A tryptophan on a helix, surrounded by greasy side chains and flanked by positive charges, is the most distinctive residue of this site. The target was a group 1 transposase DDE domain from Salegentibacter salegens, and the binder was a three-helix miniprotein of 67 residues. All the structures and binding outcomes here came from computation, and none was measured.

Target sequence: MTFPQGLTNGEDSIFISLVQLYVHHINFTNETLYLVNEREGSASRSWTFDRVYKMKNNIRFINNYIEKHPNLNRKQKSILDYSIYGIVSAIFNHLYYCFSIKNYLKILRVVRKQLNRKLDTGNITISKKKVRLLNLSLNWFSFTVLINQRFKQLSR

Starting binder: SKKEKLKKELKLGYNLFDDSDLSKEERKEHLKIIVEIIEEIYKKMGNNQEYLKIILDFFKEKQKEEL

Backbone model:
Amino acid sequence: MTFPQGLTNGEDSIFISLVQLYVHHINFTNETLYLVNEREGSASRSWTFDRVYKMKNNIRFINNYIEKHPNLNRKQKSILDYSIYGIVSAIFNHLYYCFSIKNYLKILRVVRKQLNRKLDTGNITISKKKVRLLNLSLNWFSFTVLINQRFKQLSR
Amino acid sequence: SKKEKLKKELKLGYNLFDDSDLSKEERKEHLKIIVEIIEEIYKKMGNNQEYLKIILDFFKEKQKEEL
Repeated sequence: MTFPQGLTNGEDSIFISLVQLYVHHINFTNETLYLVNEREGSASRSWTFDRVYKMKNNIRFINNYIEKHPNLNRKQKSILDYSIYGIVSAIFNHLYYCFSIKNYLKILRVVRKQLNRKLDTGNITISKKKVRLLNLSLNWFSFTVLINQRFKQLSR
Repeated sequence: SKKEKLKKELKLGYNLFDDSDLSKEERKEHLKIIVEIIEEIYKKMGNNQEYLKIILDFFKEKQKEEL
């Protein structure tokens, strides 16, 4: 670690954690970044349930990172919570293409395990209402995501 | 028709995705937020999009039923 990030005041560990988070986020989420980048333009992609199911691991990774770094400040935690929100949204956007009642119930179960706390994205998200909806009910949030995807497909 | 298919999908989805553990007050809050989100999108489209109108009307009807 030869970066000048250790030059900041008493927040050196916070800056190192942010750098490590960005590096891990990029390397860890190459598959996730691919899925997120396809969410807006993709139609009839070969989204298998297995690919969607694996996305829960990205949520677990971020939650574990937050737990192991209790010194993260509120702004850093909000960045991580925004990432979790984006992953949850992407999961249900992609579930649209491999939807079944069985698949939906499985995804709800595993995502709910990873969302055992309310997300606080602070002021870093444009869609605070959507984050609030997710915090109130994963069921209703997932429904709005699937409906929006359906609307997009119908409007093409 | 695509419109009639959407209406059926909304009805089925609402019953399927409904969280039966929610209180009446929680359900009202969820419906309020959903309507607000859809209204914002509808306004951005000039209050003129047939599928969004159907979706908005559906959730407004559900909102009234909770009153």

That tryptophan is the target's W140. Each step altered the best design so far, called the parent.

The first step made K2I in the binder's first helix, where the lysine lay against the target's L154. Benchmarked against the parent, the variant ranked lower for predicted binding. It had no reliable pose, so the cause was unclear, though a branched isoleucine may not reach as far as lysine.

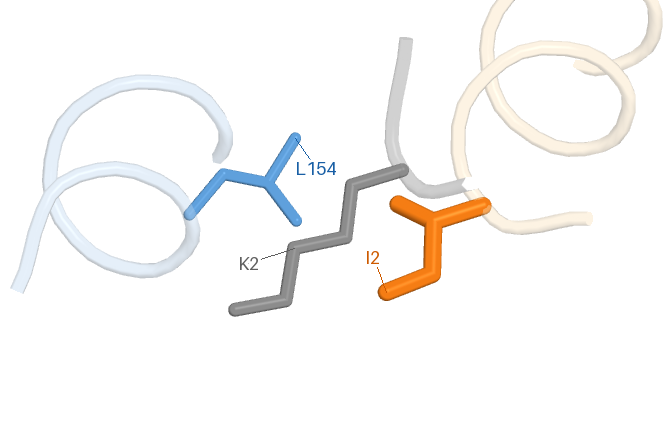
K2I beside the target's L154, with the old side chain gray, the new one orange and target residues blue. Each close-up shows one of several predicted models, with close polar atoms joined by dashes; a bond that most other predictions lack is treated as absent in the text.

Next came D18F and M45F. The binder's loop residue D18 grazed the target's N139 and W140, while M45 in helix 2 rested on the target's F151. Swapped into the parent, the pair was predicted to impair binding severely. No convincing complex emerged. Either rigid ring might have crowded its site, but the effects could not be separated.

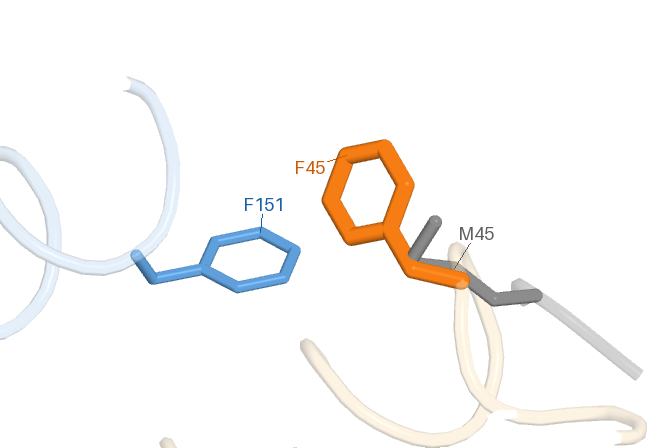
M45F near the target's F151, with the variant laid onto the earlier pose.

L52T and F59M altered helix 3, where L52 touched the target's F151 and F59 touched its F143 and I147. The variant was expected to bind far worse, and its placement was uncertain. Together the changes removed greasy surface facing the target's hydrophobic patch, a plausible cost that could not be assigned to either alone.

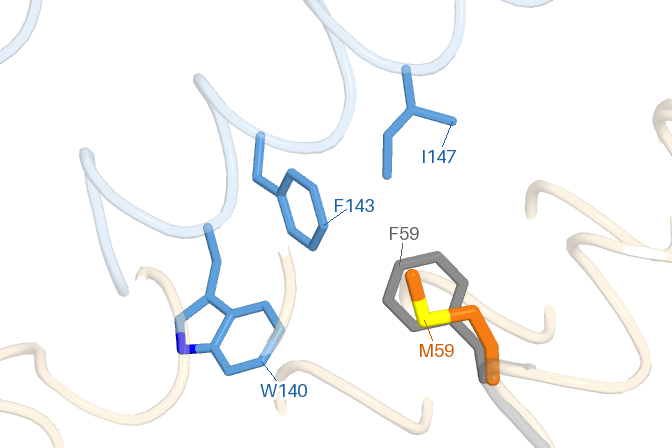
F59M with the target's W140, F143 and I147, the variant overlaid on the earlier pose.

Y14L replaced a helix 1 tyrosine that leaned on the target's W140 and F143. This variant ranked below the parent for computed binding and gave no dependable pose. Leucine is greasy too, but probably could not cover those aromatic neighbours as a broad ring did.

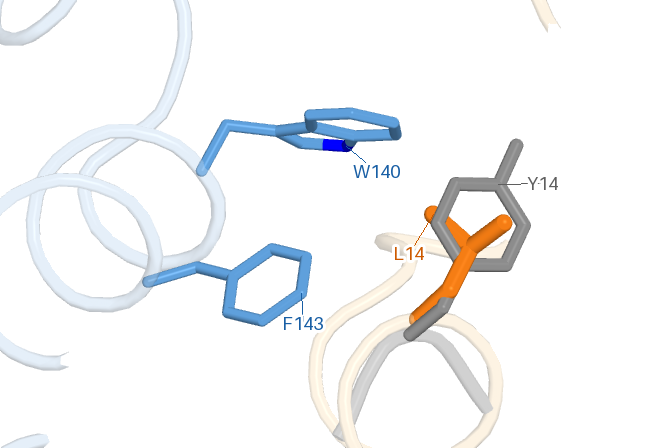
Y14L beside the target's W140 and F143.

L52I changed only the shape of the helix 3 leucine lying on the target's F151. The change was predicted to weaken binding, and the model could not place the binder confidently. Isoleucine, like the threonine tried earlier, branches close to the backbone, which may suit both this helix and this contact less well.

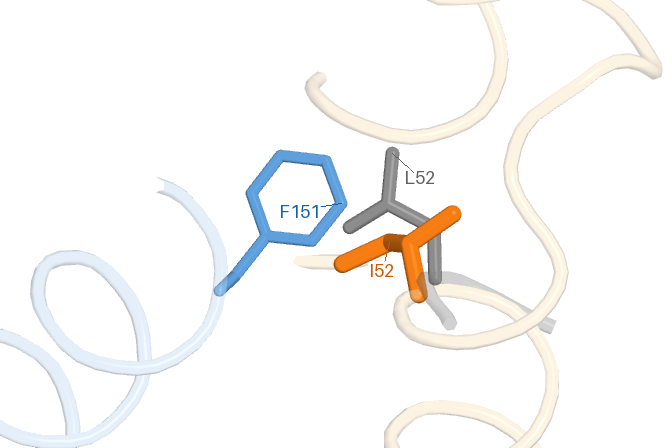
L52I next to the target's F151.

The following step combined K5I and K44S. K5 in helix 1 sat near the target's R150, positive beside positive, while K44 in helix 2 had no lasting target contact. The variant was expected to bind better and became the parent. I5 only brushed R150, S44 stayed clear, and the binder's D19 gained a hydrogen bond to the target's S137. Less repulsion from a positively charged surface was a likely reason, although neither change was tested alone.

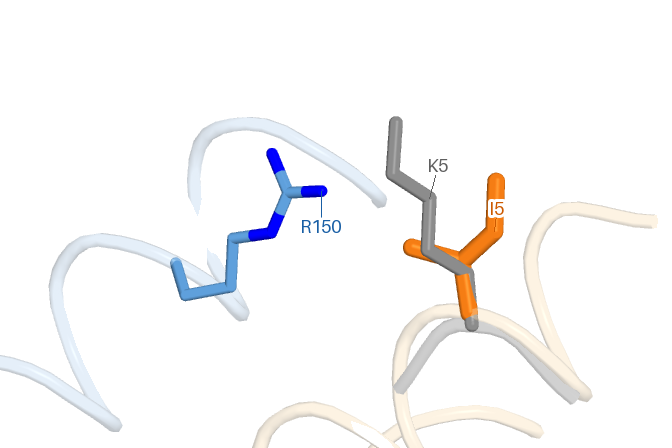
K5I beside the target's R150.

D18E lengthened the loop aspartate that skimmed the target's N139 and W140. Set against the parent, it ranked lower for predicted binding. E18 made the same faint contacts, but the binder's I33 lost its packing on the target's L133, and E40 its packing on K129. With the charge unchanged, length may have mattered, though the local contacts did not show how.

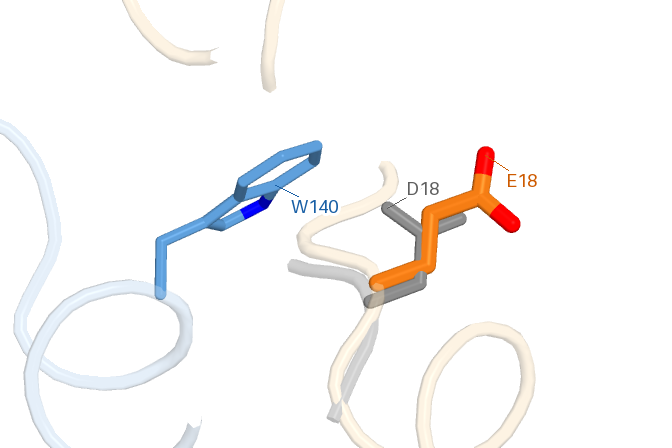
D18E near the target's W140.

L22V and E36I were tried together. The loop leucine rested on the target's W140, and E36 in helix 2 just reached its K129. The pair was computed to harm binding greatly, leaving no trustworthy pose. Shortening a greasy contact or removing an acid near a lysine could each have contributed.

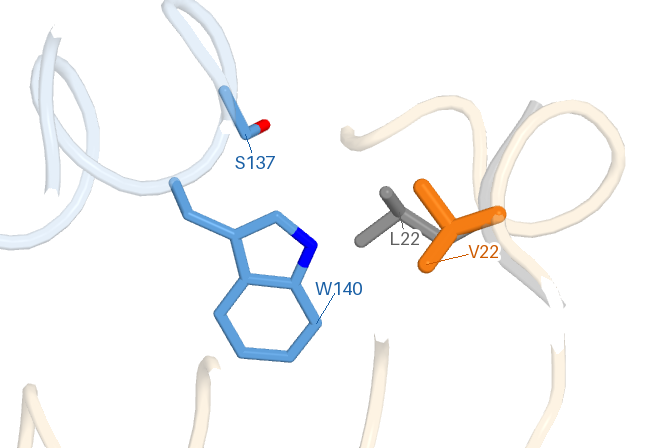
L22V with the target's S137 and W140.

Then came E40G and Q49M. E40 in helix 2 formed a salt bridge with the target's K129, while the loop residue Q49 lay on its F151 and hydrogen-bonded to its S155. Modelled binding was far worse, with no settled complex. Neither replacement could keep those polar bonds, and glycine tends to loosen helices, but each change's share was unknown.

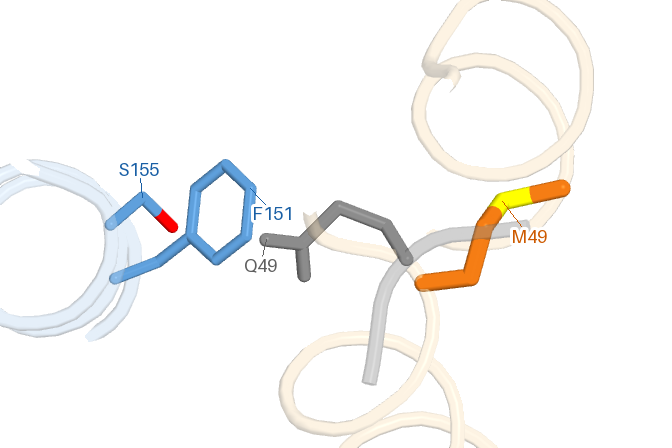
Q49M beside the target's F151 and S155.

I33H put a polar ring in place of a helix 2 isoleucine that contacted the target's R132 and L133. The variant ranked far below the parent for predicted binding and could not be placed reliably. Histidine was probably a poor partner for the leucine and the arginine's greasy stem.

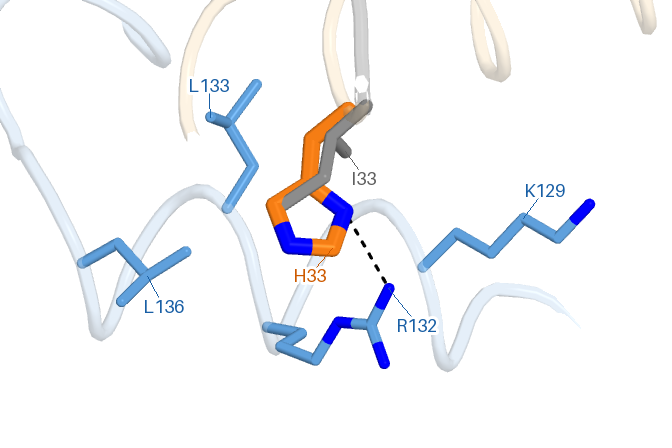
I33H among the target's K129, R132, L133 and L136.

H30Q exchanged a helix 2 histidine that sat against the target's L133, L136, S137 and W140. The change was predicted to boost binding greatly and was carried forward. Q30 still touched L133, L136 and W140, and added a hydrogen bond to the backbone of L133, while the binder's L22 gained contact with S137. A flexible amide could presumably satisfy a backbone group that the stiff ring had not.

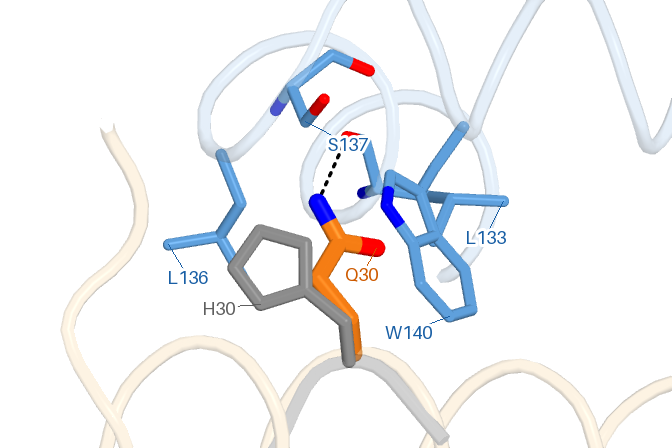
H30Q with the target's L133, L136, S137 and W140.

K43A trimmed a helix 2 lysine that had no persistent target contact. The variant was expected to bind about equally, so the parent stayed. A43 also stood clear of the target, suggesting that removing a positive charge was not useful everywhere.

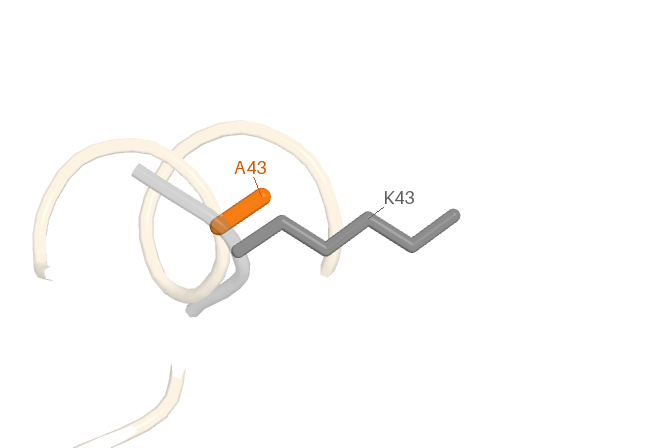
K43A, with no target residue near enough to draw.

D18M returned to the loop aspartate, whose backbone now hydrogen-bonded to the target's N139. Compared with the parent, it ranked far lower for computed binding. M18 settled on the target's W140 and F143, but the binder's F17 lost F143 and L146, and its L16 lost I101. The methionine may have competed with F17 for space. Every longer or bulkier residue tried here had accompanied a predicted loss, suggesting that the loop needed a short one.

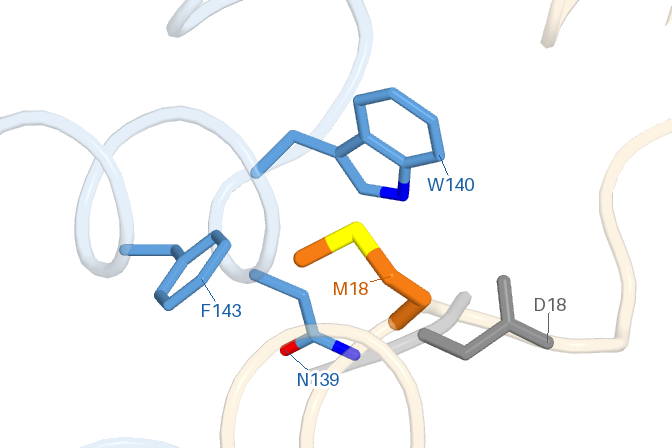
D18M with the target's N139, W140 and F143.

L22V was then made alone, at a leucine now touching the target's S137 and W140. It was predicted to impair binding severely. V22 had no steady contact, and the binder's Y14 lost the target's F143 while D18 lost its bond to N139. Valine seemed too short to anchor the loop, which may also explain the earlier loss with E36I.

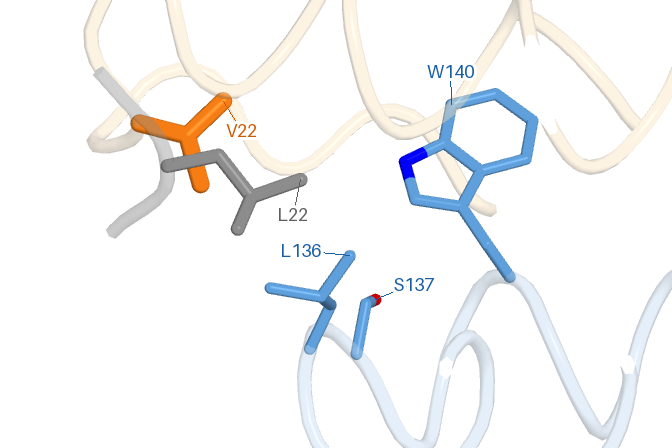
L22V near the target's L136, S137 and W140.

I34M changed a helix 2 isoleucine nestled against the target's L133, W140 and T144. Expected binding was about the same, and the change was not kept. M34 retained L133 and W140 but not T144, so this position apparently tolerated another greasy shape.

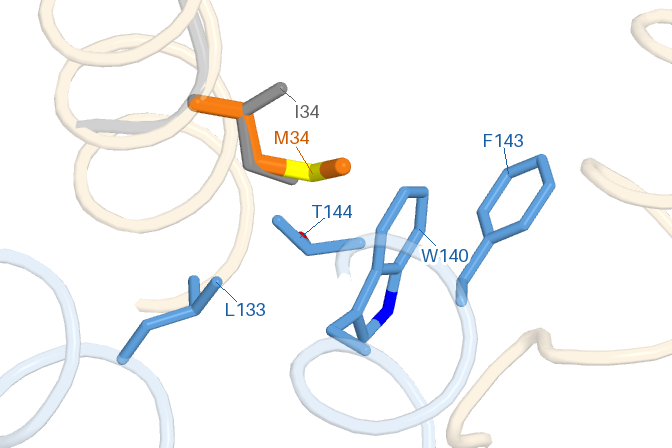
I34M among the target's L133, W140, F143 and T144.

Y51L shrank a helix 3 tyrosine that lay on the target's F151 and L154. The variant ranked above the parent for predicted binding and replaced it. L51 made no lasting contact, and the binder shifted. Its K2 and L6 left the target's L154, and E9 lost its salt bridge to R150, but F17 gained packing on N139 and W140 and a backbone hydrogen bond to N139. Removing the ring may have let the binder sit more snugly around the tryptophan.

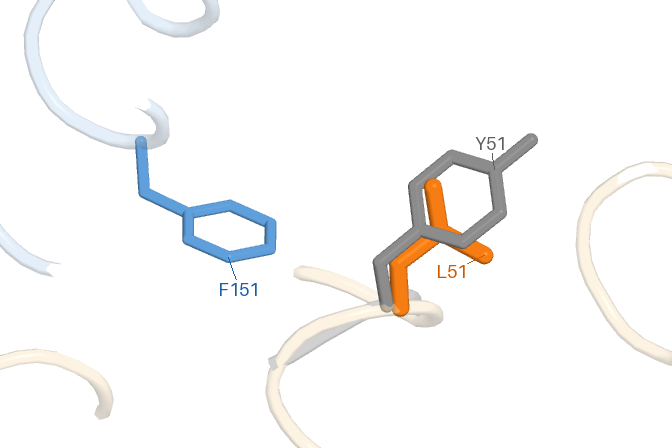
Y51L near the target's F151, with the old binder laid onto the new pose.

E26K reversed the charge of a helix 2 glutamate resting on the target's L136. The change was computed to weaken binding sharply. K26 no longer held the target, and the pose moved, restoring the binder's E9 bridge to R150 but costing both F17 and D18 their hold on W140. Repulsion from the target's basic residues was a plausible cause.

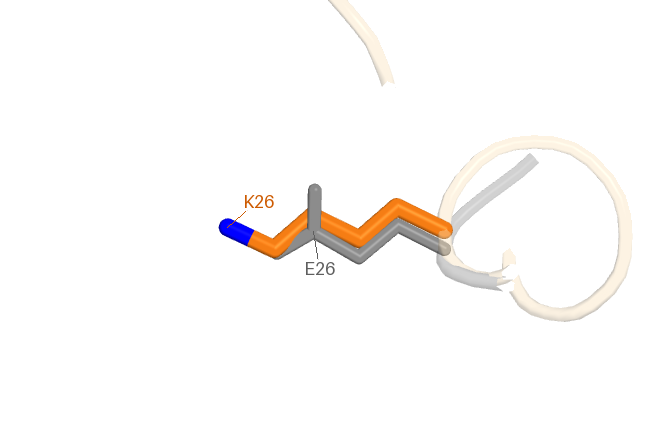
E26K with the old binder laid onto the new pose and no target residue close enough to draw.

N48K replaced a loop asparagine that made no steady target contact. The variant was expected to bind far worse. K48 made none either, yet the binder shifted, its K2 and L6 returning to the target's L154 as F17 left N139 and W140. Direct contacts did not explain this, though added positive charge or an altered turn might.

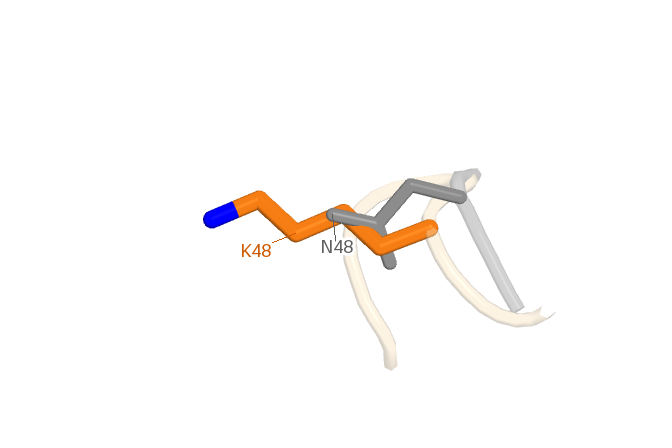
N48K with the old binder overlaid on the new pose and no target residue within drawing range.

The best design overall carried K5I, H30Q, K44S and Y51L. It ranked far above the start for predicted binding, with a confidently modelled interface.

Final binder: SKKEILKKELKLGYNLFDDSDLSKEERKEQLKIIVEIIEEIYKSMGNNQELLKIILDFFKEKQKEEL

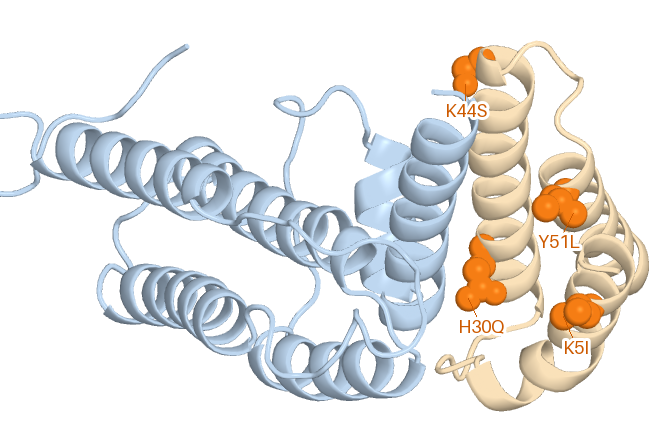
The final complex, with the target pale blue, the binder pale orange and the changed side chains as orange spheres.

The predictions favored a hydrophobic cover for the target's W140 and F143, built from the binder's aromatic Y14, F17 and F59, helped by I34 and I55. Position 34 also accepted methionine. The binder's I33 covered the target's L133, and its M45, Q49 and L52 met F151. Leucine was preferred to valine at 22, to isoleucine at 52 and to tyrosine at 51. Glutamine was strongly favored over histidine at 30, although its contacts did not persist in the final pose.

Around this core, the models favored acids. The binder's short D18 hydrogen-bonded to the target's W140, while D19 paired with R112 and bonded to S137 and the backbone of L138 and N139. E29 met the target's R132, and E36 and E40 met its K129. The predictions argued against longer side chains at 18, loss of the ring at 14, histidine at 33 and lysine at 26 or 48.